Researcher: The target is a STAS/SEC14 domain-containing protein from Pontibacter.

Target sequence: MKKELRNCDDEVYFTVETDAQNGWIRGCWYGIVPIEQIKSASLLYVDCLQRSPYTKILSDIRYLKSSFLDANDWLERVCLAPAVQAGLTSFAYLIPEDFTDKLAVEDFCRRAQGSFRVHIYDNEDDAVEWLKGCK

Starting nanobody: EVQLVESGGGLVQAGGFLRLSCELRGSTLSTSNMAWFRQAPGKEREFVAGMIGNISLGEFVKGRFTISRDNAKSTVYLQMSSLKPEDTAIYFCARWRIDPSSGSGFVIDYWGRGTQVTVSS

The two are predicted to dock like this:
């Protein structure tokens, strides 16, 4: 399964797909993404979790060019419990090495405490290794 | 023709309870994403509670409102408890879908006509 979301300029800003070989969901983010588009992508994550047997997400934000900090309150209120109900246990961020939006990621991790595990990696091999070790 | 028919609104005292109902006609509820919105006088319509498939989205109004569905009756419910005067609004049922061609990533397919909820102090 693979789905994508496009902005009003017909550019892809988010893709989500099942990785059957590894047993998780991979999401990829691109460009400047306003808060309403973050909300829609997050709903698509929940939909994918609900429709698949997978409990793990690899969320690739290496190409995201904007902060998502302002969306985190809405994500906590609206999406975290549904994601857990849909089976989410392990969530890995894949960040660029020159990552500048540390506040957004740290804030998300704090809000997710007690719901599911969130780990952050600046290279794909480490993120993959961690997700493979999760039950 | 797809229709959403809300019912169950009315006048209730603060601290009271209401259960709103929304019957989906002309389509299959079990394959639909549903939501409740509300609009207070002079305000924009705001999201209250939703379902993506069979999963409820988030906690709504500090855990006082609960969304549920009965596919056999083709009906979605909003259970409202501990009502406050600020909950006074027209409540709308909506069916929605994620739309990857939309600039916002989703669209509301159908709106109900709404049902009035009035909470007296």
């Amino acid at each position: 399964m693979k789905k994508e979301l496009r902005n009003c300029d017909d550019e892809v800003y988010f893709t989500v797909e099942t990785d059957a070989q590894n047993g998780w969901i991979r999401g990829c983010w691109y460009g400047i993404v306003p808060i309403e588009q973050i909300k829609s992508a997050s709903l698509l994550y929940v939909d994918c979790l609900q429709r698949s047997p997978y409990t793990k997400i690899l969320s690739d934000i290496r190409y995201l060019k904007s902060s998502f900090l302002d969306a985190n309150d809405w994500l906590e209120r609206v999406c975290l419990a549904p994601a857990v109900q849909a089976g989410l246990t392990s969530f890995a961020y894949l960040i660029p090495e020159d990552f500048t939006d540390k506040l957004a990621v740290e804030d998300f991790c704090r809000r997710a405490q007690g719901s599911f595990r969130v780990h952050i990696y600046d290279n794909e091999d480490d993120a993959v290794e961690w997700l493979k070790g999760c039950k | 023709e797809v229709q959403l028919v809300e019912s169950g609104g009315g006048l209730v005292q603060a601290g009271g309870f209401l259960r709103l109902s929304c019957e989906l006609r002309g389509s299959t509820l079990s394959t639909s994403n549903m939501a409740w919105f509300r609009q207070a006088p002079g305000k924009e319509r705001e999201f209250v509670a939703g379902m993506i498939g069979n999963i409820s989205l988030g906690e709504f109004v500090k855990g006082r409102f609960t969304i549920s569905r009965d596919n056999a009756k083709s009906t979605v419910y909003l259970q409202m408890s501990s009502l406050k005067p600020e909950d006074t609004a027209i409540y709308f049922c909506a069916r929605w879908r994620i739309d990857p061609s939309s600039g916002s990533g989703f669209v509301i397919d159908y709106w109900g006509r709404g049902t009035q909820v009035t909470v007296s102090s």

Modeller: All structures and binding outcomes here are computed predictions about the interface, unsupported by any experiment.

Researcher: Numbering each chain sequentially, the first candidate makes the binder changes G53->S and S56->Q in CDR2 and G103->Y in CDR3. What happens?

Modeller: The original residues only graze the target: G53 at Q50, S56 at P82 and Q85, and G103 at R6 and Q37. The candidate scores below the starting design and has no reliable pose. Losing glycine flexibility may matter, but no single change can be blamed.

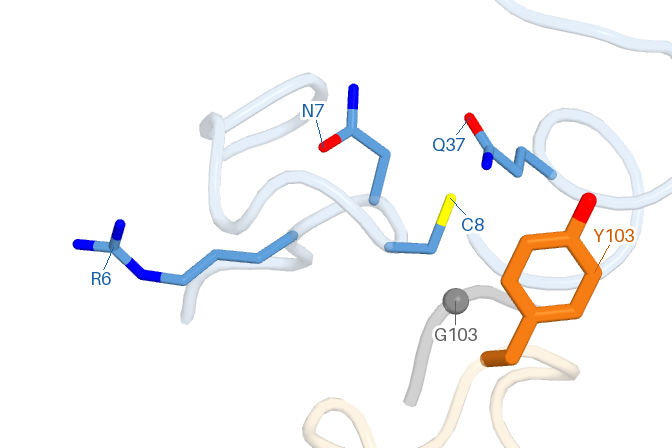
G103->Y near target R6, N7, C8 and Q37, with the old side chain gray, the new one orange and target residues blue. Here and below, any dashes link polar atoms that lie close in one sampled model; a bond that most other predictions lack is treated as absent in the text.

Researcher: What about I52->Q alone, in CDR2?

Modeller: I52 rests against the target's helical L43 and D47, with a backbone hydrogen bond to Q50. Predicted binding is weaker. The new contacts are uncertain, but a polar amide probably suits the leucine surface less well than isoleucine does.

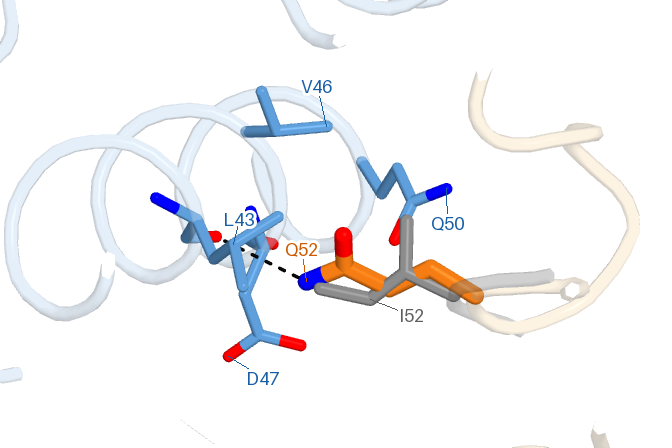
I52->Q beside target L43, V46, D47 and Q50.

Researcher: And I52->E together with L57->Y and G103->F?

Modeller: I52 and G103 sit as before, while L57 in CDR2 lies against target L43 and P82. This set is predicted to be harmful, and the binder cannot be placed with confidence. Glutamate might be repelled by target D47, though either new ring could also contribute.

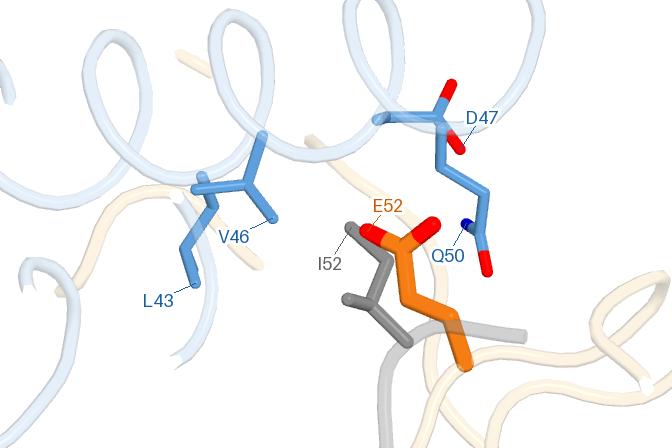
I52->E in an overlay with target L43, V46, D47 and Q50.

Researcher: How do L57->Y, G58->A and F106->M fare?

Modeller: Next to L57, G58 forms a backbone-to-backbone hydrogen bond with target V78, and F106 in CDR3 brushes target S40. The candidate scores below the starting design, which remains the running best. No clear pose emerges. Alanine could strain the backbone at 58, but its effect is not isolated.

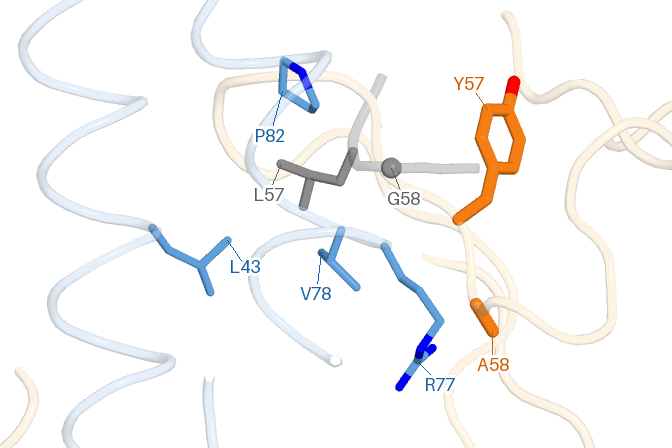
L57->Y and G58->A in an overlay with target L43, R77, V78 and P82.

Researcher: What do N54->R, L57->F and G103->Q do?

Modeller: N54 in CDR2 just reaches target Q50, L57 covers target L43 and P82, and G103 skims target R6 and Q37. Predicted binding is stronger, so all three changes enter the running best.

R54 lies along target Q50 and hydrogen-bonds to its backbone, F57 presses on target P82, and Q103 lightly meets target E36. The backbone hydrogen bonds of I52 and G58 are lost. Arginine's reach and an aromatic ring against proline are plausible gains, but the credit belongs to the set.

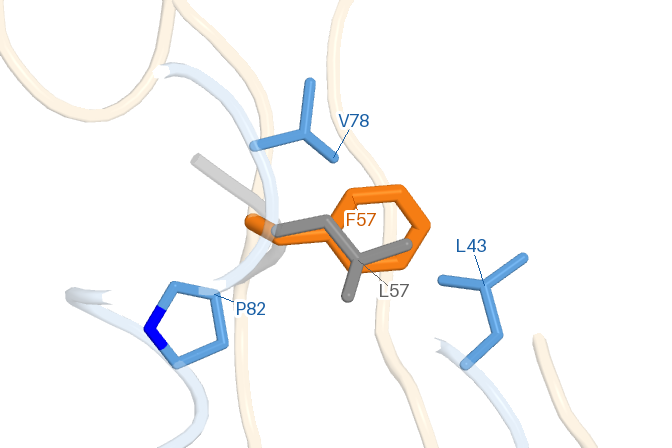
L57->F beside target L43, V78 and P82.

Researcher: From there, what does E59->R do in CDR2?

Modeller: In the running best, E59 forms a salt bridge with target R77. The candidate scores far below it, with no dependable pose. The likely reason is that an attractive charge pair becomes two positive charges side by side.

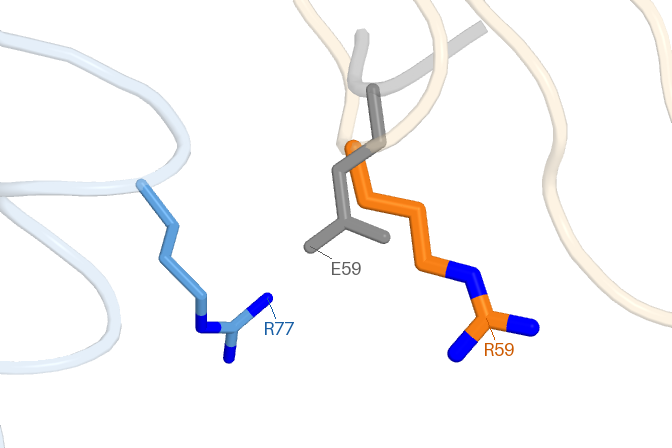
E59->R beside target R77.

Researcher: What about P100->L in CDR3?

Modeller: P100 currently sits against target Y13. Predicted binding is much weaker, and the placement is unresolved. Leucine may give up proline's hold on the loop's shape without supplying enough contact in return.

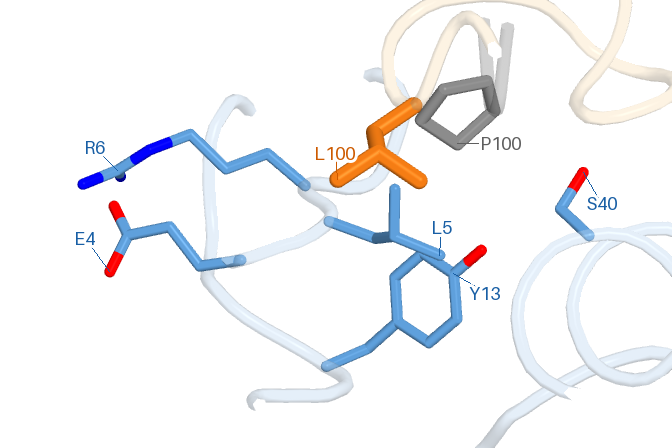
P100->L in an overlay with target E4, L5, R6, Y13 and S40.

Researcher: And I55->L in CDR2?

Modeller: I55 nestles among the target's helical Q50, P82, Q85 and A86. The change is predicted to be very harmful and leaves no trustworthy pose. The two side chains are alike in size and hydrophobicity, so the position of the branch probably matters.

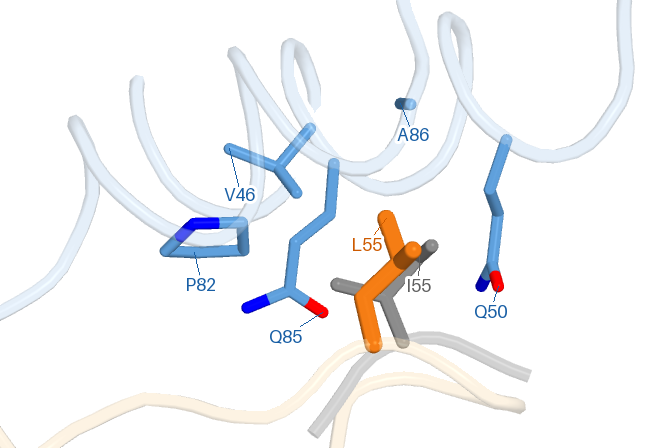
I55->L among target V46, Q50, P82, Q85 and A86.

Researcher: How does S56->W fare?

Modeller: S56 makes only glancing contact with target P82 and Q85. This candidate scores far below the running best, with no settled pose. Those light contacts do not explain the drop, though the bulky indole may be hard for the loop to accommodate.

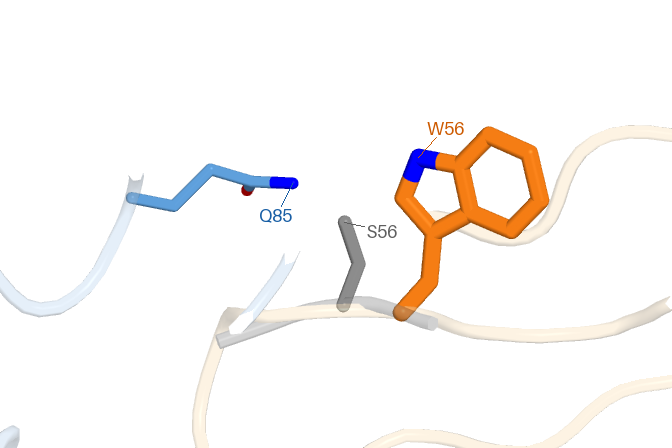
S56->W near target Q85.

Researcher: What happens with F106->L?

Modeller: F106 has no consistent target contact at this stage. Predicted binding is far weaker, and the pose is uncertain. The contacts offer no explanation; perhaps the ring supports the shape of CDR3.

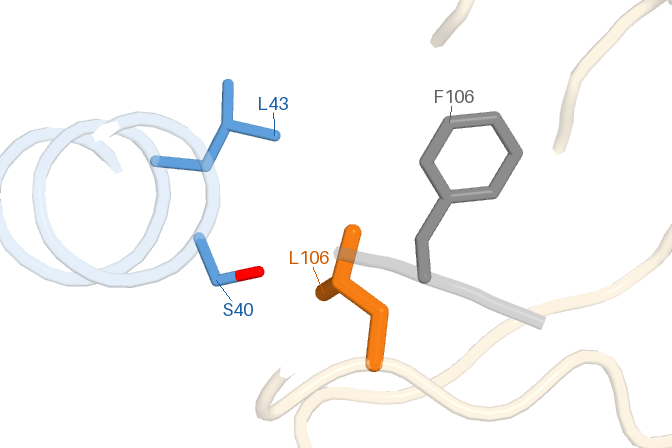
F106->L near target S40 and L43.

Researcher: What does P100->R do?

Modeller: It replaces the proline resting on target Y13 and is predicted to be strongly harmful. Its contacts cannot be assigned. A flexible, charged chain may loosen the loop, and it could be unwelcome near target R6.

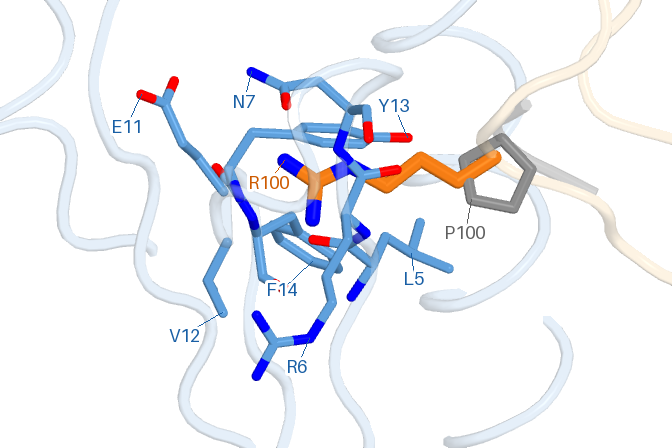
P100->R in an overlay with target residues including L5, R6, N7 and Y13.

Researcher: And E59->L combined with W96->R and I98->T in CDR3?

Modeller: E59 pairs with target R77, W96 grazes target L43, and I98 lies across target S40, L43 and L44. The combination scores far below the running best and yields no convincing pose. It removes both a charge partner and hydrophobic surface, and either loss could be responsible.

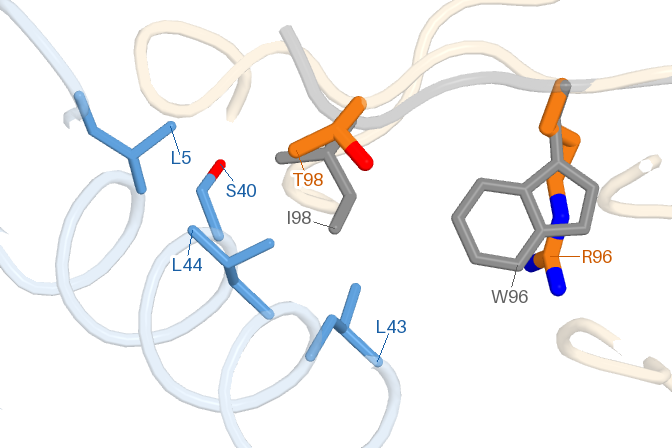
I98->T and W96->R in an overlay with target L5, S40, L43 and L44.

Researcher: What about P100->Y?

Modeller: Again the starting point is proline against target Y13. This change is predicted to be helpful, and Y100 joins the running best.

The pose shifts, and tyrosine settles against the target's strand residues K3, L5 and V16 and its helical L44. E59 gains contact with target V78, I98 with target D47, and Q103 with target N7. Meanwhile, I52 leaves target V46, and I98 leaves target S40 and L43. A broad, flat ring probably spans this largely nonpolar patch in a way that leucine and arginine cannot.

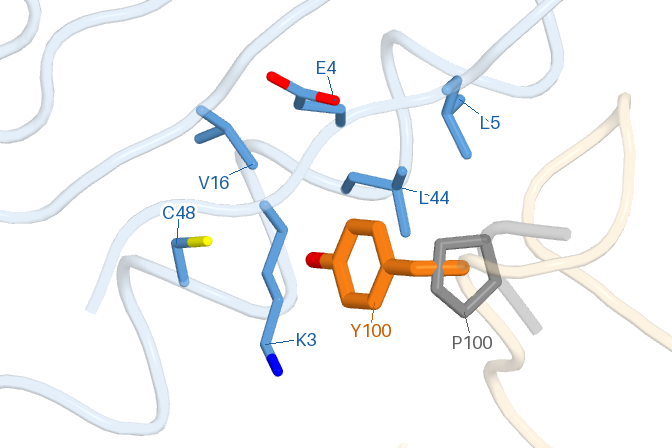
P100->Y in an overlay with target K3, E4, L5, V16, L44 and C48.

Researcher: How does I55->Q fare?

Modeller: I55 still occupies the site formed by target Q50, P82, Q85 and A86. Predicted binding is much weaker, with no reliable placement. Together with the leucine result, this suggests a site that needs isoleucine's particular nonpolar shape.

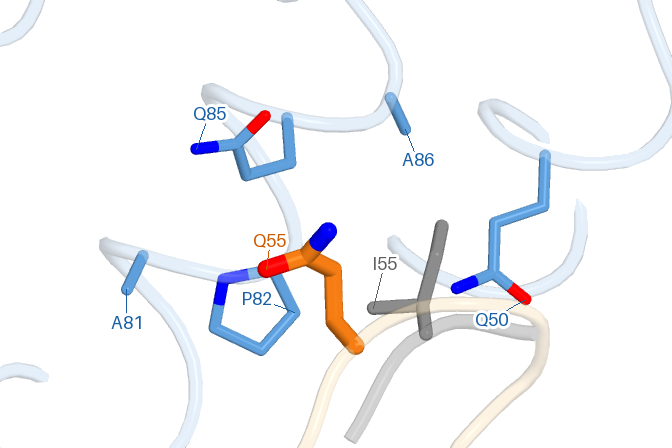
I55->Q among target Q50, A81, P82, Q85 and A86.

Researcher: And S56->F?

Modeller: S56 still only brushes target P82 and Q85. The candidate scores above the running best and replaces it. F56 touches the same residues just as lightly, and E59 loses its contact with target V78, so the contacts do not explain the gain. Phenylalanine may steady the loop where tryptophan is too large, although the tryptophan candidate also lacks Y100, which clouds the comparison.

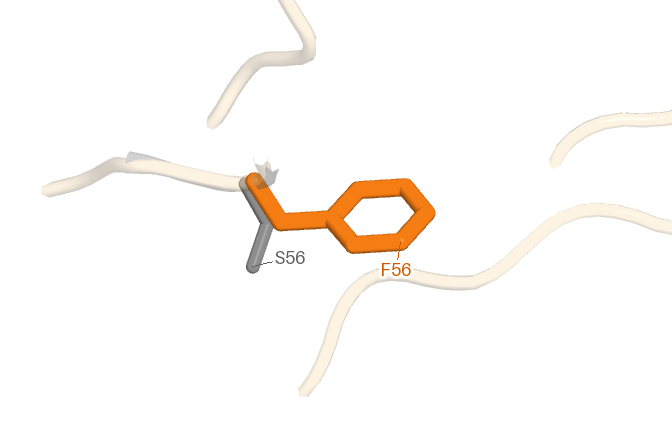
S56->F, with no target residue close enough to be drawn.

Researcher: What do F57->Y, I98->V and Y100->H do together?

Modeller: F57 covers target L43, V78 and P82, I98 meets target L44 and D47, and Y100 spans target K3, L5, V16 and L44. The set is predicted to be very harmful, and no clear pose emerges. Each change adds polarity or trims a side chain at a hydrophobic contact, so any of them could contribute.

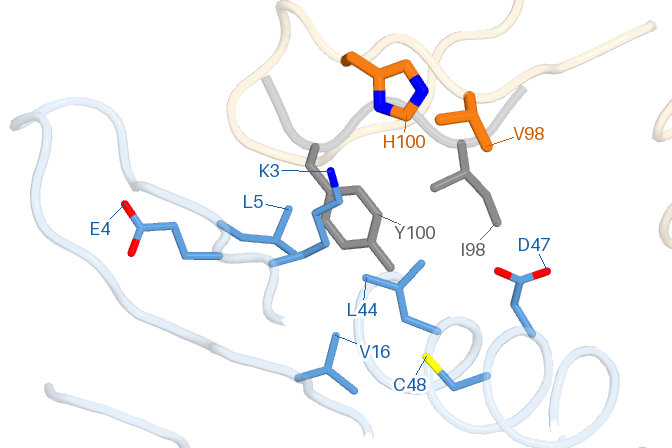
Y100->H and I98->V in an overlay with target residues including K3, L5, V16, L44 and D47.

Researcher: Which design is best overall?

Modeller: The one carrying N54->R, S56->F, L57->F, P100->Y and G103->Q. It scores far above the start, and its interface is predicted with confidence.

Final sequence: EVQLVESGGGLVQAGGFLRLSCELRGSTLSTSNMAWFRQAPGKEREFVAGMIGRIFFGEFVKGRFTISRDNAKSTVYLQMSSLKPEDTAIYFCARWRIDYSSQSGFVIDYWGRGTQVTVSS

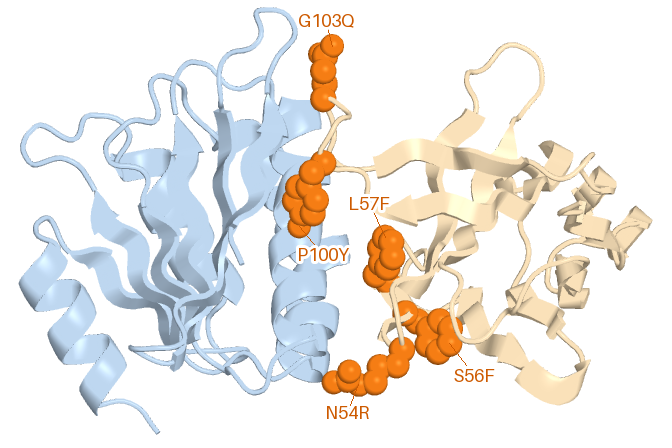
The whole final complex, with the target pale blue, the binder pale orange and side chains that differ from the start as orange spheres.

Researcher: What does this target want from a binder?

Modeller: The predictions favor closely fitted hydrophobic side chains from CDR2 against the target's helices. Isoleucine suits position 52, against target D47, and especially position 55, among target V46, Q50, P82, Q85 and A86. F57 covers target L43, V78 and P82. Polar contacts border this patch: I52 and R54 make backbone hydrogen bonds to target Q50 in the final design, and the acidic E59 pairs with target R77 and hydrogen-bonds to W74.

In CDR3, they favor tyrosine at 100, bridging the target's strands and L44, with I98 alongside on target L44 and D47. Q103 meets target N7, C8 and Y13, while S104 and F106 meet target S40. Phenylalanine is preferred at 56 and 106 for reasons the contacts leave unclear, and R54, F57 and Q103 are supported only as a group.

They argue against glutamine at 52 or 55, leucine at 55, 100 or 106, arginine at 59 or 100, and tryptophan at 56. Tyrosine at 57 appears only in candidates with weaker predicted binding, but always with other changes, so the case against it is less certain.